User: The target is an ArsR family transcriptional regulator: MEIDRVVHEPARLLIMAVLSKVKWADFNFLLAATGLSKGNLSKQTARLEEAGYIEIEKFFKGKVPATRYRITDQGKIALAAYWKRLTELQNSLNTEP

The starting antibody Fv, numbered sequentially along each chain, is: VH: QVQLQESGPGLVKPSETLSLTCTVSGFIDRGIVFHWVRQAPGKGLEWLGVIAVNGITVYNTPFTSRLTISVDTSKNQFSLKLSSVTAADTAVYYCARQKNSVVDHWGQGTLVTVSS VL: EIVLTQSPDFQSVTPKEKVTITCRASQSYLNDVHWYQQKPDQSPKLLIKHTDQLESGIPSRFSGSGSGTDFTLTINSLEAEDAATYYCQQDYLAPLTFGQGTKLEIK

Co-folded model of the target and the binder:
């Protein structure tokens, strides 16, 4: 019954799906993979970090500031629970007695 | 330093509910998740389910209808309830911590025997 | 759903010999495998994380390797204390998946 509204948002779901396939991603990789605007990507990653679903790490590449992103273990569980819930909904429509 | 300790009744009657608690010593980061894993005598490890600090759970499919995992962050505890037990549920039950994709700490385990 | 199949199920070994245990995943993912040792009446203990990273405090005779669907735990010079059951575990999204275990005994 309960759908995770943090995960069930097109931009955030896409970000989490991309991050589940890599260990780390930088901002430009996420822009390219998601197709989001810079502003939207920045806001949505902040929302995911607030929920504890991703980790944002700031560092320096030489003297240039850089940022990288990863899905957390809590985020992986949230994504798995989300897919399991959707599968249950689909099954209840097709095989429900 | 993290330590996990399982507690609960060692004997449960068939058809009743098995109830266990895992007490976690030390700091709980919200990026950490906790598993229940059991091991029947002479058998391998069987994953039951996982819980995140925010209460999100994922259960192993055969147990979905019987298993409830919950967390009480104010007590640093998470619990397992397994309903309608049979002799097949006799096992050592472990709680375990996962951090950075690795299950790095296990409790001592507690034997639960299902018998009349 | 990923199934991990270990080989062999059981092996009787002589001290000082090299031991190799394999773990095969049913599907190829961008994932790591972790290895655990379990002695009788004890909880599992982490040996190798992320396929080839030795956990702190674990003797250097233990090593891991692999990629794709095929992963290996190696004990270079077996010691008597290494008699135990060994499990591989894959860290692809929850749920956790363990191999069925490999029991090593001393001849």
């Amino acid at each position: 019954m309960e759908i995770d509204r943090v995960v069930h948002e097109p931009a955030r779901l896409l970000i989490m799906a991309v991050l589940s396939k890599v260990k780390w991603a930088d901002f430009n990789f996420l822009l390219a993979a998601t197709g989001l605007s810079k502003g939207n990507l920045s806001k949505q990653t902040a929302r995911l970090e607030e929920a504890g679903y991703i980790e944002i790490e700031k560092f320096f590449k030489g003297k240039v500031p850089a940022t990288r992103y990863r899905i957390t273990d809590q985020g992986k569980i949230a994504l798995a629970a989300y897919w399991k819930r959707l599968t249950e909904l689909q099954n209840s429509l097709n095989t429900e007695p | 330093q993290v330590q996990l300790q399982e507690s609960g009744p060692g004997l449960v009657k068939p058809s009743e509910t098995l109830s266990l608690t895992c007490t976690v010593s030390g700091f709980i980061d919200r990026g950490i998740v906790f598993h229940w894993v059991r091991q029947a005598p002479g058998k391998g490890l069987e994953w039951l389910g996982v819980i995140a600090v925010n209460g999100i759970t994922v259960y192993n499919t055969p147990f979905t209808s019987r298993l409830t995992i919950s967390v009480d962050t104010s007590k640093n505890q998470f619990s397992l309830k397994l309903s309608s037990v049979t002799a097949a549920d006799t096992a050592v039950y472990y709680c375990a911590r996962q951090k950075n994709s690795v299950v790095d700490h296990w409790g001592q385990g507690t034997l639960v025997t299902v018998s009349s | 759903e990923i199934v991990l199949t270990q080989s062999p199920d059981f092996q009787s070994v002589t001290p000082k010999e090299k031991v190799t245990i394999t773990c095969r995943a049913s599907q190829s993912y961008l994932n790591d495998v972790h290895w655990y040792q379990q002695k009788p009446d004890q909880s599992p203990k982490l040996l190798i994380k992320h396929t080839d990273q030795l956990e702190s405090g674990i003797p250097s005779r233990f090593s891991g390797s692999g990629s794709g669907t095929d992963f290996t735990l190696t004990i270079n010079s077996l010691e008597a204390e290494d008699a135990a059951t060994y499990y591989c575990q894959q860290d692809y999204l929850a749920p956790l998946t363990f191999g069925q275990g490999t029991k090593l005994e001393i001849k």

Reply: All structures and changes in binding here are predicted, not measured.

User: What does heavy-chain G31K+A52G do?

Reply: It is predicted to strengthen binding. Heavy-chain K31 gains packing against target T72 and a backbone-to-backbone hydrogen bond with Q74, while the new glycine only grazes Q74. Neither substitution can be credited alone. This becomes the reference, the design that steps build on until one improves it.

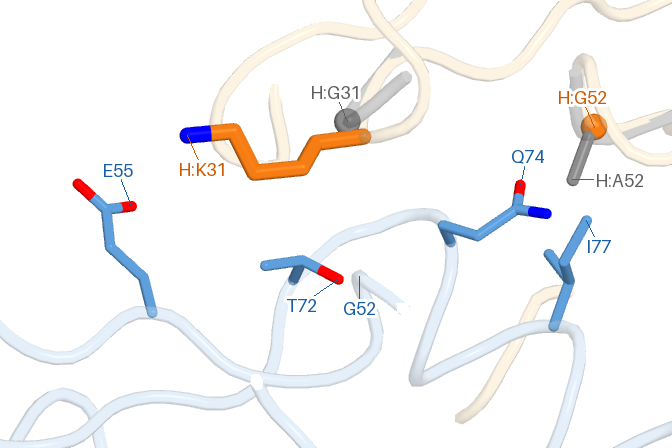
Heavy-chain G31K+A52G near target T72 and Q74, with old side chains gray, new ones orange and target residues blue. Throughout, dashed lines are the polar contacts of just the one model drawn; the text goes by what most predictions agree on, which may be fewer bonds.

User: And heavy-chain K31R + light-chain Y29D?

Reply: The predicted effect is strongly negative. Arginine keeps lysine's contacts, but aspartate drops tyrosine's faint contact with target S20 and K76. Neighboring light-chain L30 stops packing against target V22 and K23, suggesting a disturbed loop.

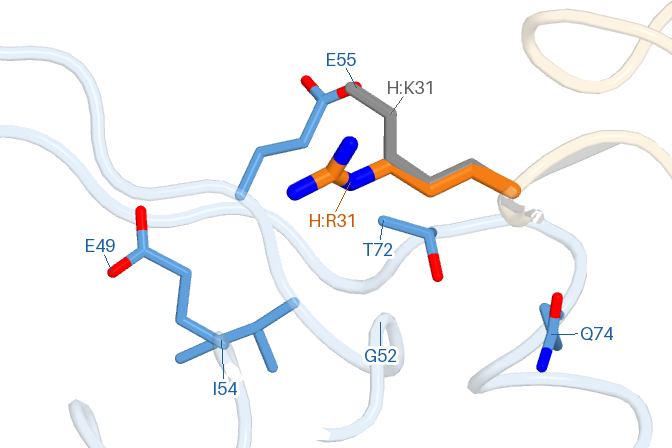
Heavy-chain K31R beside target T72 and Q74.

User: What about heavy-chain V33T + light-chain L30I?

Reply: Binding is predicted to weaken sharply. Threonine brings a hydroxyl beside hydrophobic target I77, and heavy-chain Q98 loses its hydrogen bond to target D73. Isoleucine, branching nearer the backbone, loses leucine's hold on target V22 and K23.

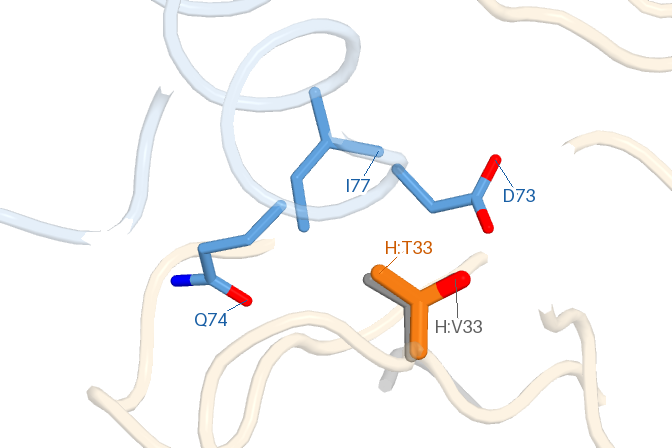
Heavy-chain V33T with target D73, Q74 and I77.

User: Heavy-chain I32Y+N54D + light-chain Y29V?

Reply: This is predicted to weaken binding greatly. Heavy-chain N54 hydrogen-bonds to target Q74 in the reference, but the variant cannot be placed reliably, leaving the cause unclear.

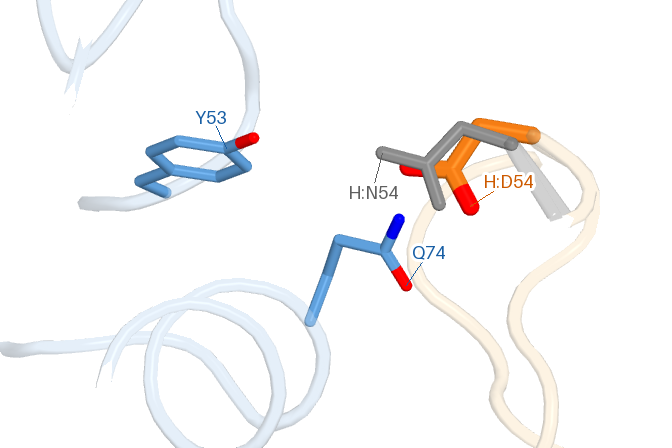
Heavy-chain N54D near target Y53 and Q74, overlaid on the reference pose.

User: How does heavy-chain N54Y+S101R fare?

Reply: Its predicted effect is very negative, and the pose shifts. Tyrosine trades the hydrogen bond to target Q74 for contact with W83. Arginine loses serine's bonds to target D73 and K76, and probably repels that lysine.

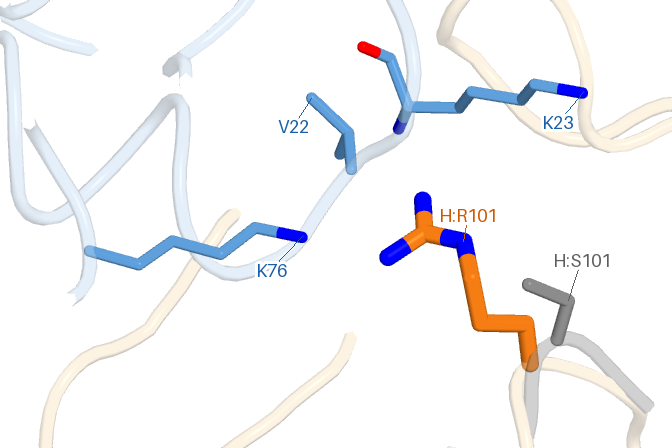
Heavy-chain S101R near target K23 and K76, with the old binder overlaid on the new pose.

User: And heavy-chain D29N+V33T?

Reply: Predicted binding weakens greatly. Heavy-chain position 29 has no stable contact either way. Threonine loses valine's packing against target I77, and heavy-chain Q98 again loses its bond to target D73.

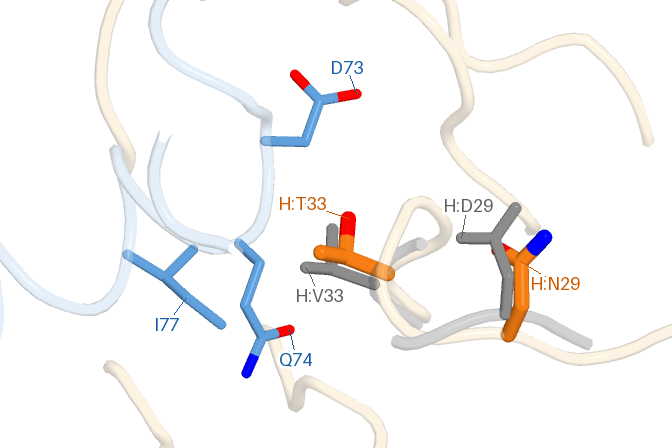
Heavy-chain D29N+V33T with target D73, Q74 and I77.

User: Heavy-chain I56W+N100Y?

Reply: The predicted effect is strongly negative. Tryptophan reaches target D4, Y53 and A81 but abandons I77 and A78, while tyrosine loses asparagine's hydrogen bond to target R70. The new contacts apparently cannot compensate.

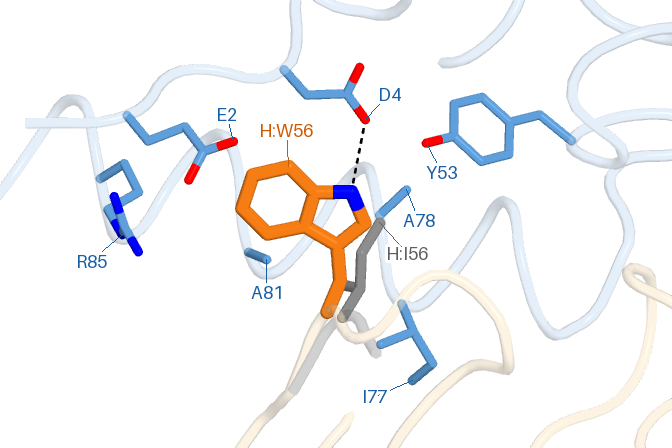
Heavy-chain I56W among target D4, Y53, I77 and A81.

User: What happens with heavy-chain V33T+G52A?

Reply: It is predicted to weaken binding. Both positions keep their contacts, but heavy-chain K31 and N54 lose hydrogen bonds to target Q74, so the cost may be indirect.

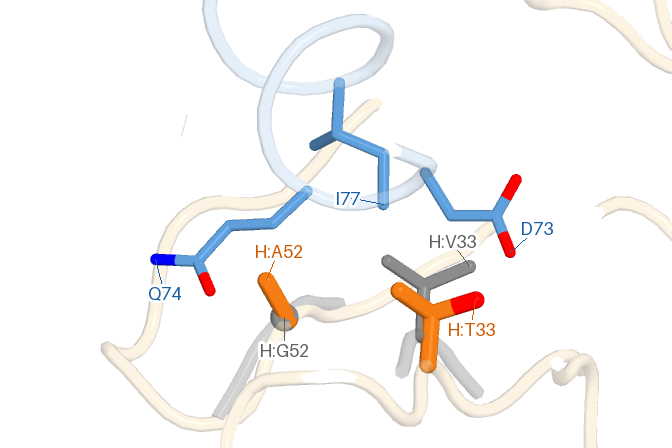
Heavy-chain V33T+G52A beside target D73, Q74 and I77.

User: Heavy-chain V33T+T57A + light-chain N31S?

Reply: The predicted effect is negative. Alanine only brushes the target, and serine loses a faint contact with target K23. Threonine adds packing against target Q74, yet hydrogen bonds from heavy-chain K31 and Q98 disappear, perhaps outweighing it.

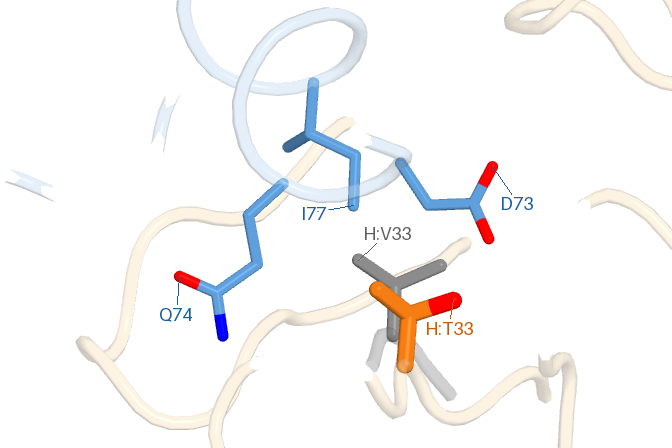
Heavy-chain V33T near target D73, Q74 and I77.

User: And heavy-chain G52A + light-chain L30I?

Reply: This step is predicted to weaken binding. Alanine regains packing against target Q74, but isoleucine again lets go of V22 and K23. Light-chain D91 also loses its salt bridge to target K76.

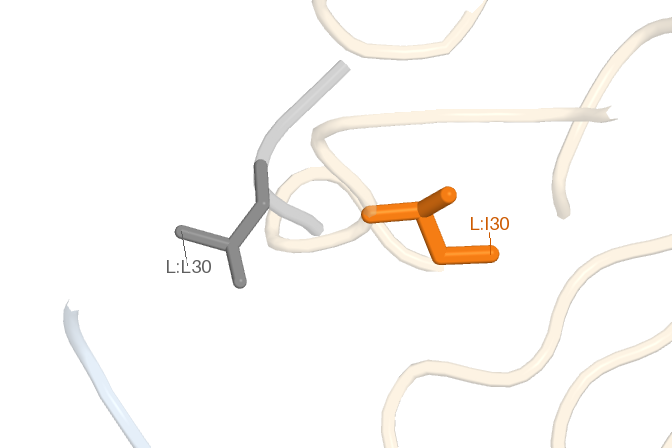
Light-chain L30I, with the old binder overlaid on the new pose.

User: What about heavy-chain N100W + light-chain Y29Q+L30H?

Reply: Predicted binding weakens. Tryptophan lies against target E55, R70 and T72 but forfeits the R70 hydrogen bond. Histidine moves from target V22 and K23 to S20 and K21, and glutamine makes no lasting contact.

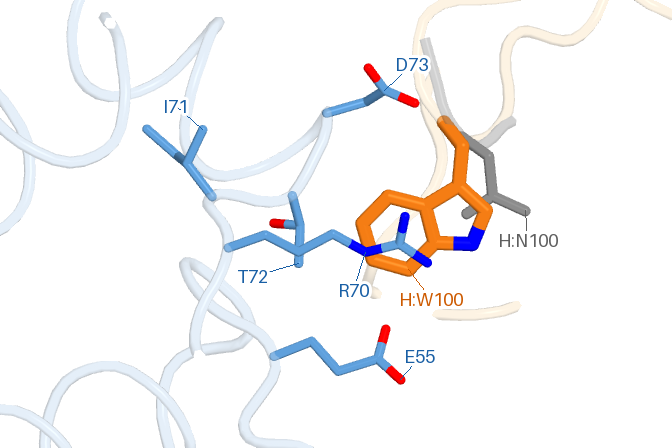
Heavy-chain N100W beside target E55, R70 and T72.

User: Heavy-chain R30Y + light-chain A94T?

Reply: The predicted effect is negative. Tyrosine rests on target G52, without arginine's hydrogen bonds to the E49 and E50 backbone. Threonine loses alanine's packing against target I77, where space may be limited.

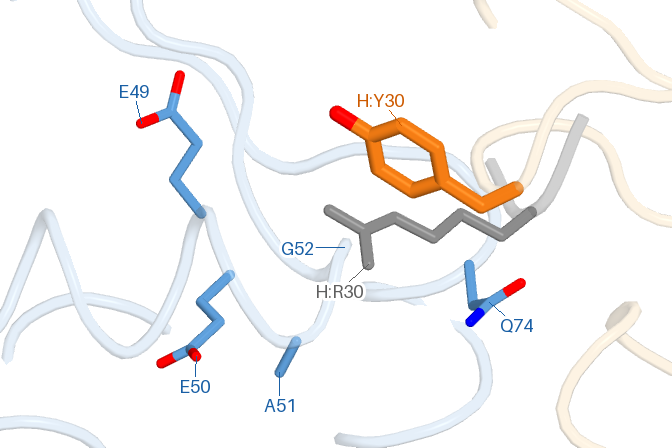
Heavy-chain R30Y near target E49, E50 and G52.

User: How about heavy-chain I51V + light-chain L30F?

Reply: The pair is predicted to weaken binding. Valine grazes target I77 as isoleucine does, but phenylalanine loses contact with target V22 and K23, suggesting hydrophobicity alone is insufficient there.

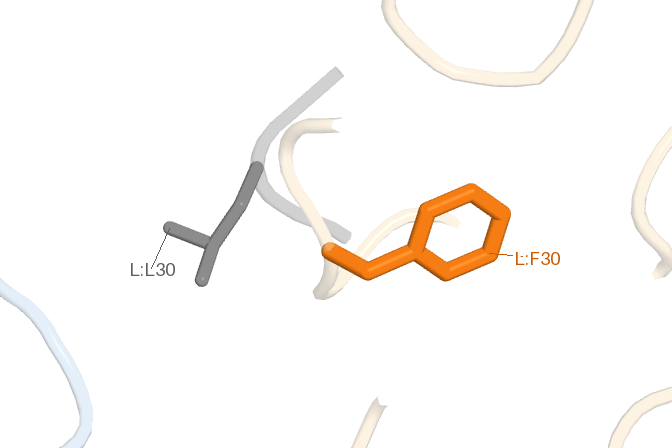
Light-chain L30F, with the old binder superimposed on the new pose.

User: Light-chain L30V+N31D+D91I?

Reply: Binding is predicted to weaken. None of the new residues holds on to the target. Replacing light-chain D91 removes a like charge near target D73, but also sacrifices the K76 salt bridge.

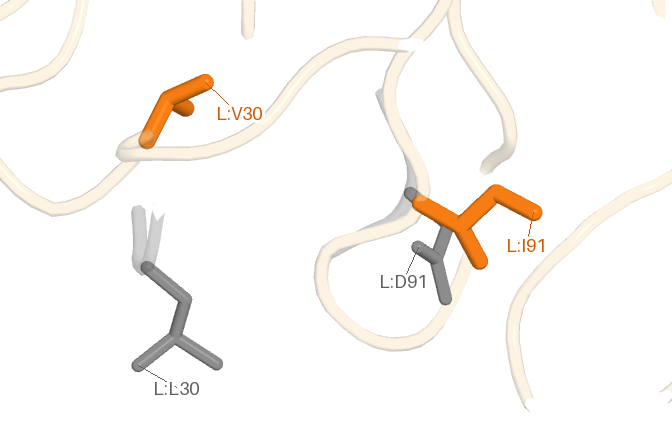
Light-chain L30V+D91I, with the old binder overlaid on the new pose.

User: And heavy-chain R30K + light-chain Y29E?

Reply: The predicted effect is strongly negative. This replaces the arginine that bonds to target E49 and E50, but the modelled complex is too uncertain to explain the result.

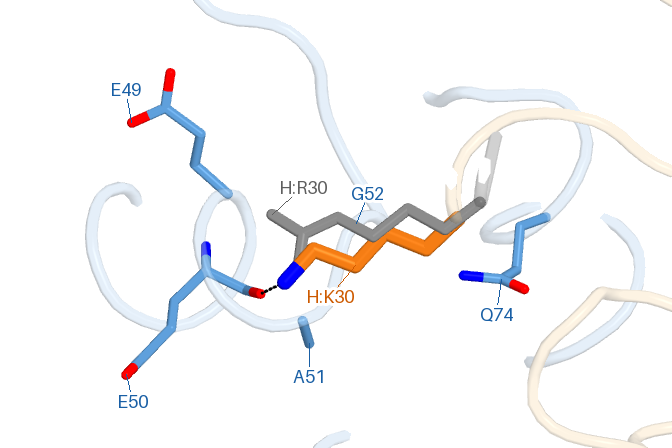
Heavy-chain R30K with target E49, E50 and G52.

User: Heavy-chain R30S+V33T + light-chain L30I?

Reply: It is predicted to weaken binding greatly. Serine seems too short to reach target E49 and E50, isoleucine again disengages, and heavy-chain Q98 loses its bond to target D73.

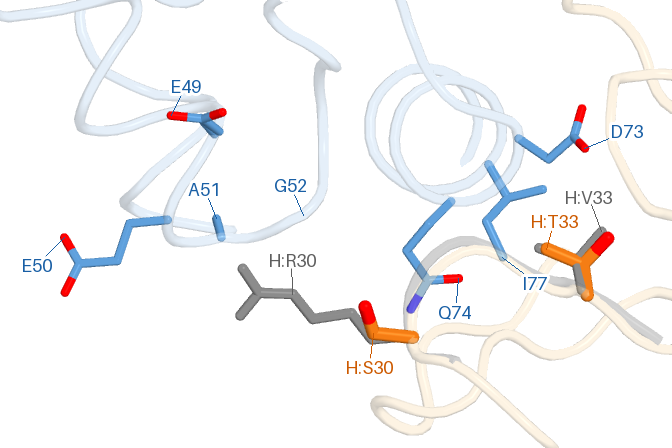
Heavy-chain R30S+V33T with target E49, E50, D73 and I77.

User: What about heavy-chain T57A+K99V + light-chain P95R?

Reply: This is predicted to strengthen binding and becomes the reference. The substituted residues make little or no target contact, so any benefit is probably indirect and cannot be assigned to one. Heavy-chain S101 gains a hydrogen bond to target D73 and light-chain A94 meets target K76, although heavy-chain K31 loses its hold on target T72 and Q74.

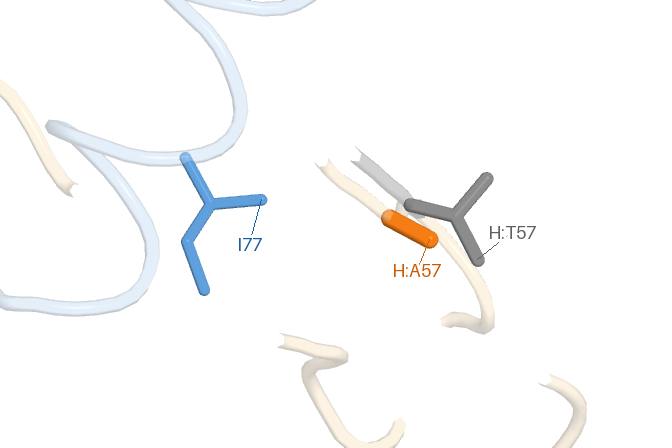
Heavy-chain T57A near target I77.

User: And heavy-chain R30K+N100W + light-chain D32I?

Reply: Against the new reference, the predicted effect is negative. Lysine loses the hydrogen bond to target E50's backbone, tryptophan swaps the R70 bond for packing, and isoleucine loses aspartate's contact with target K23.

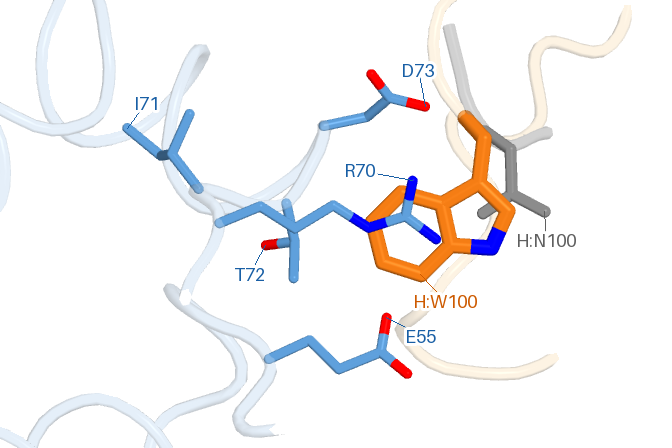
Heavy-chain N100W with target E55, R70 and T72.

User: Which design is best overall?

Reply: The one carrying heavy-chain G31K+A52G+T57A+K99V + light-chain P95R, predicted to bind far more strongly than the start: VH: QVQLQESGPGLVKPSETLSLTCTVSGFIDRKIVFHWVRQAPGKGLEWLGVIGVNGIAVYNTPFTSRLTISVDTSKNQFSLKLSSVTAADTAVYYCARQVNSVVDHWGQGTLVTVSS VL: EIVLTQSPDFQSVTPKEKVTITCRASQSYLNDVHWYQQKPDQSPKLLIKHTDQLESGIPSRFSGSGSGTDFTLTINSLEAEDAATYYCQQDYLARLTFGQGTKLEIK

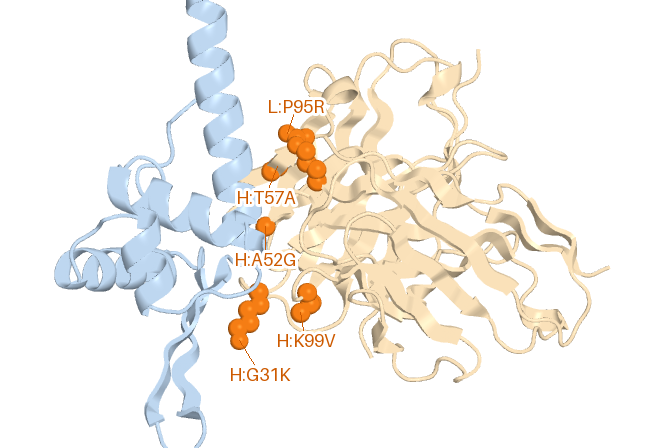
The final complex, with the target pale blue, the binder pale orange and side chains differing from the start as orange spheres.

User: What does this target want from a binder?

Reply: The predictions favor compact hydrophobic side chains around target I77: heavy-chain V33, V50, I56 and V58, and light-chain A94. Nearby, they favor neutral hydrogen bonders, with heavy-chain N54, Q98, N100 and S101 engaging target R70, D73, Q74 and K76. They also favor heavy-chain R30 reaching target E50's backbone, light-chain L30 and D32 at the target's V22–K23 loop, and acidic light-chain D91 pairing with target K76.

They disfavor threonine at heavy-chain 33, aromatics at heavy-chain 54, 56 or 100, arginine at heavy-chain 101, and replacing heavy-chain R30 or light-chain Y29 or L30. Every step combines substitutions, so each single-position preference remains an inference.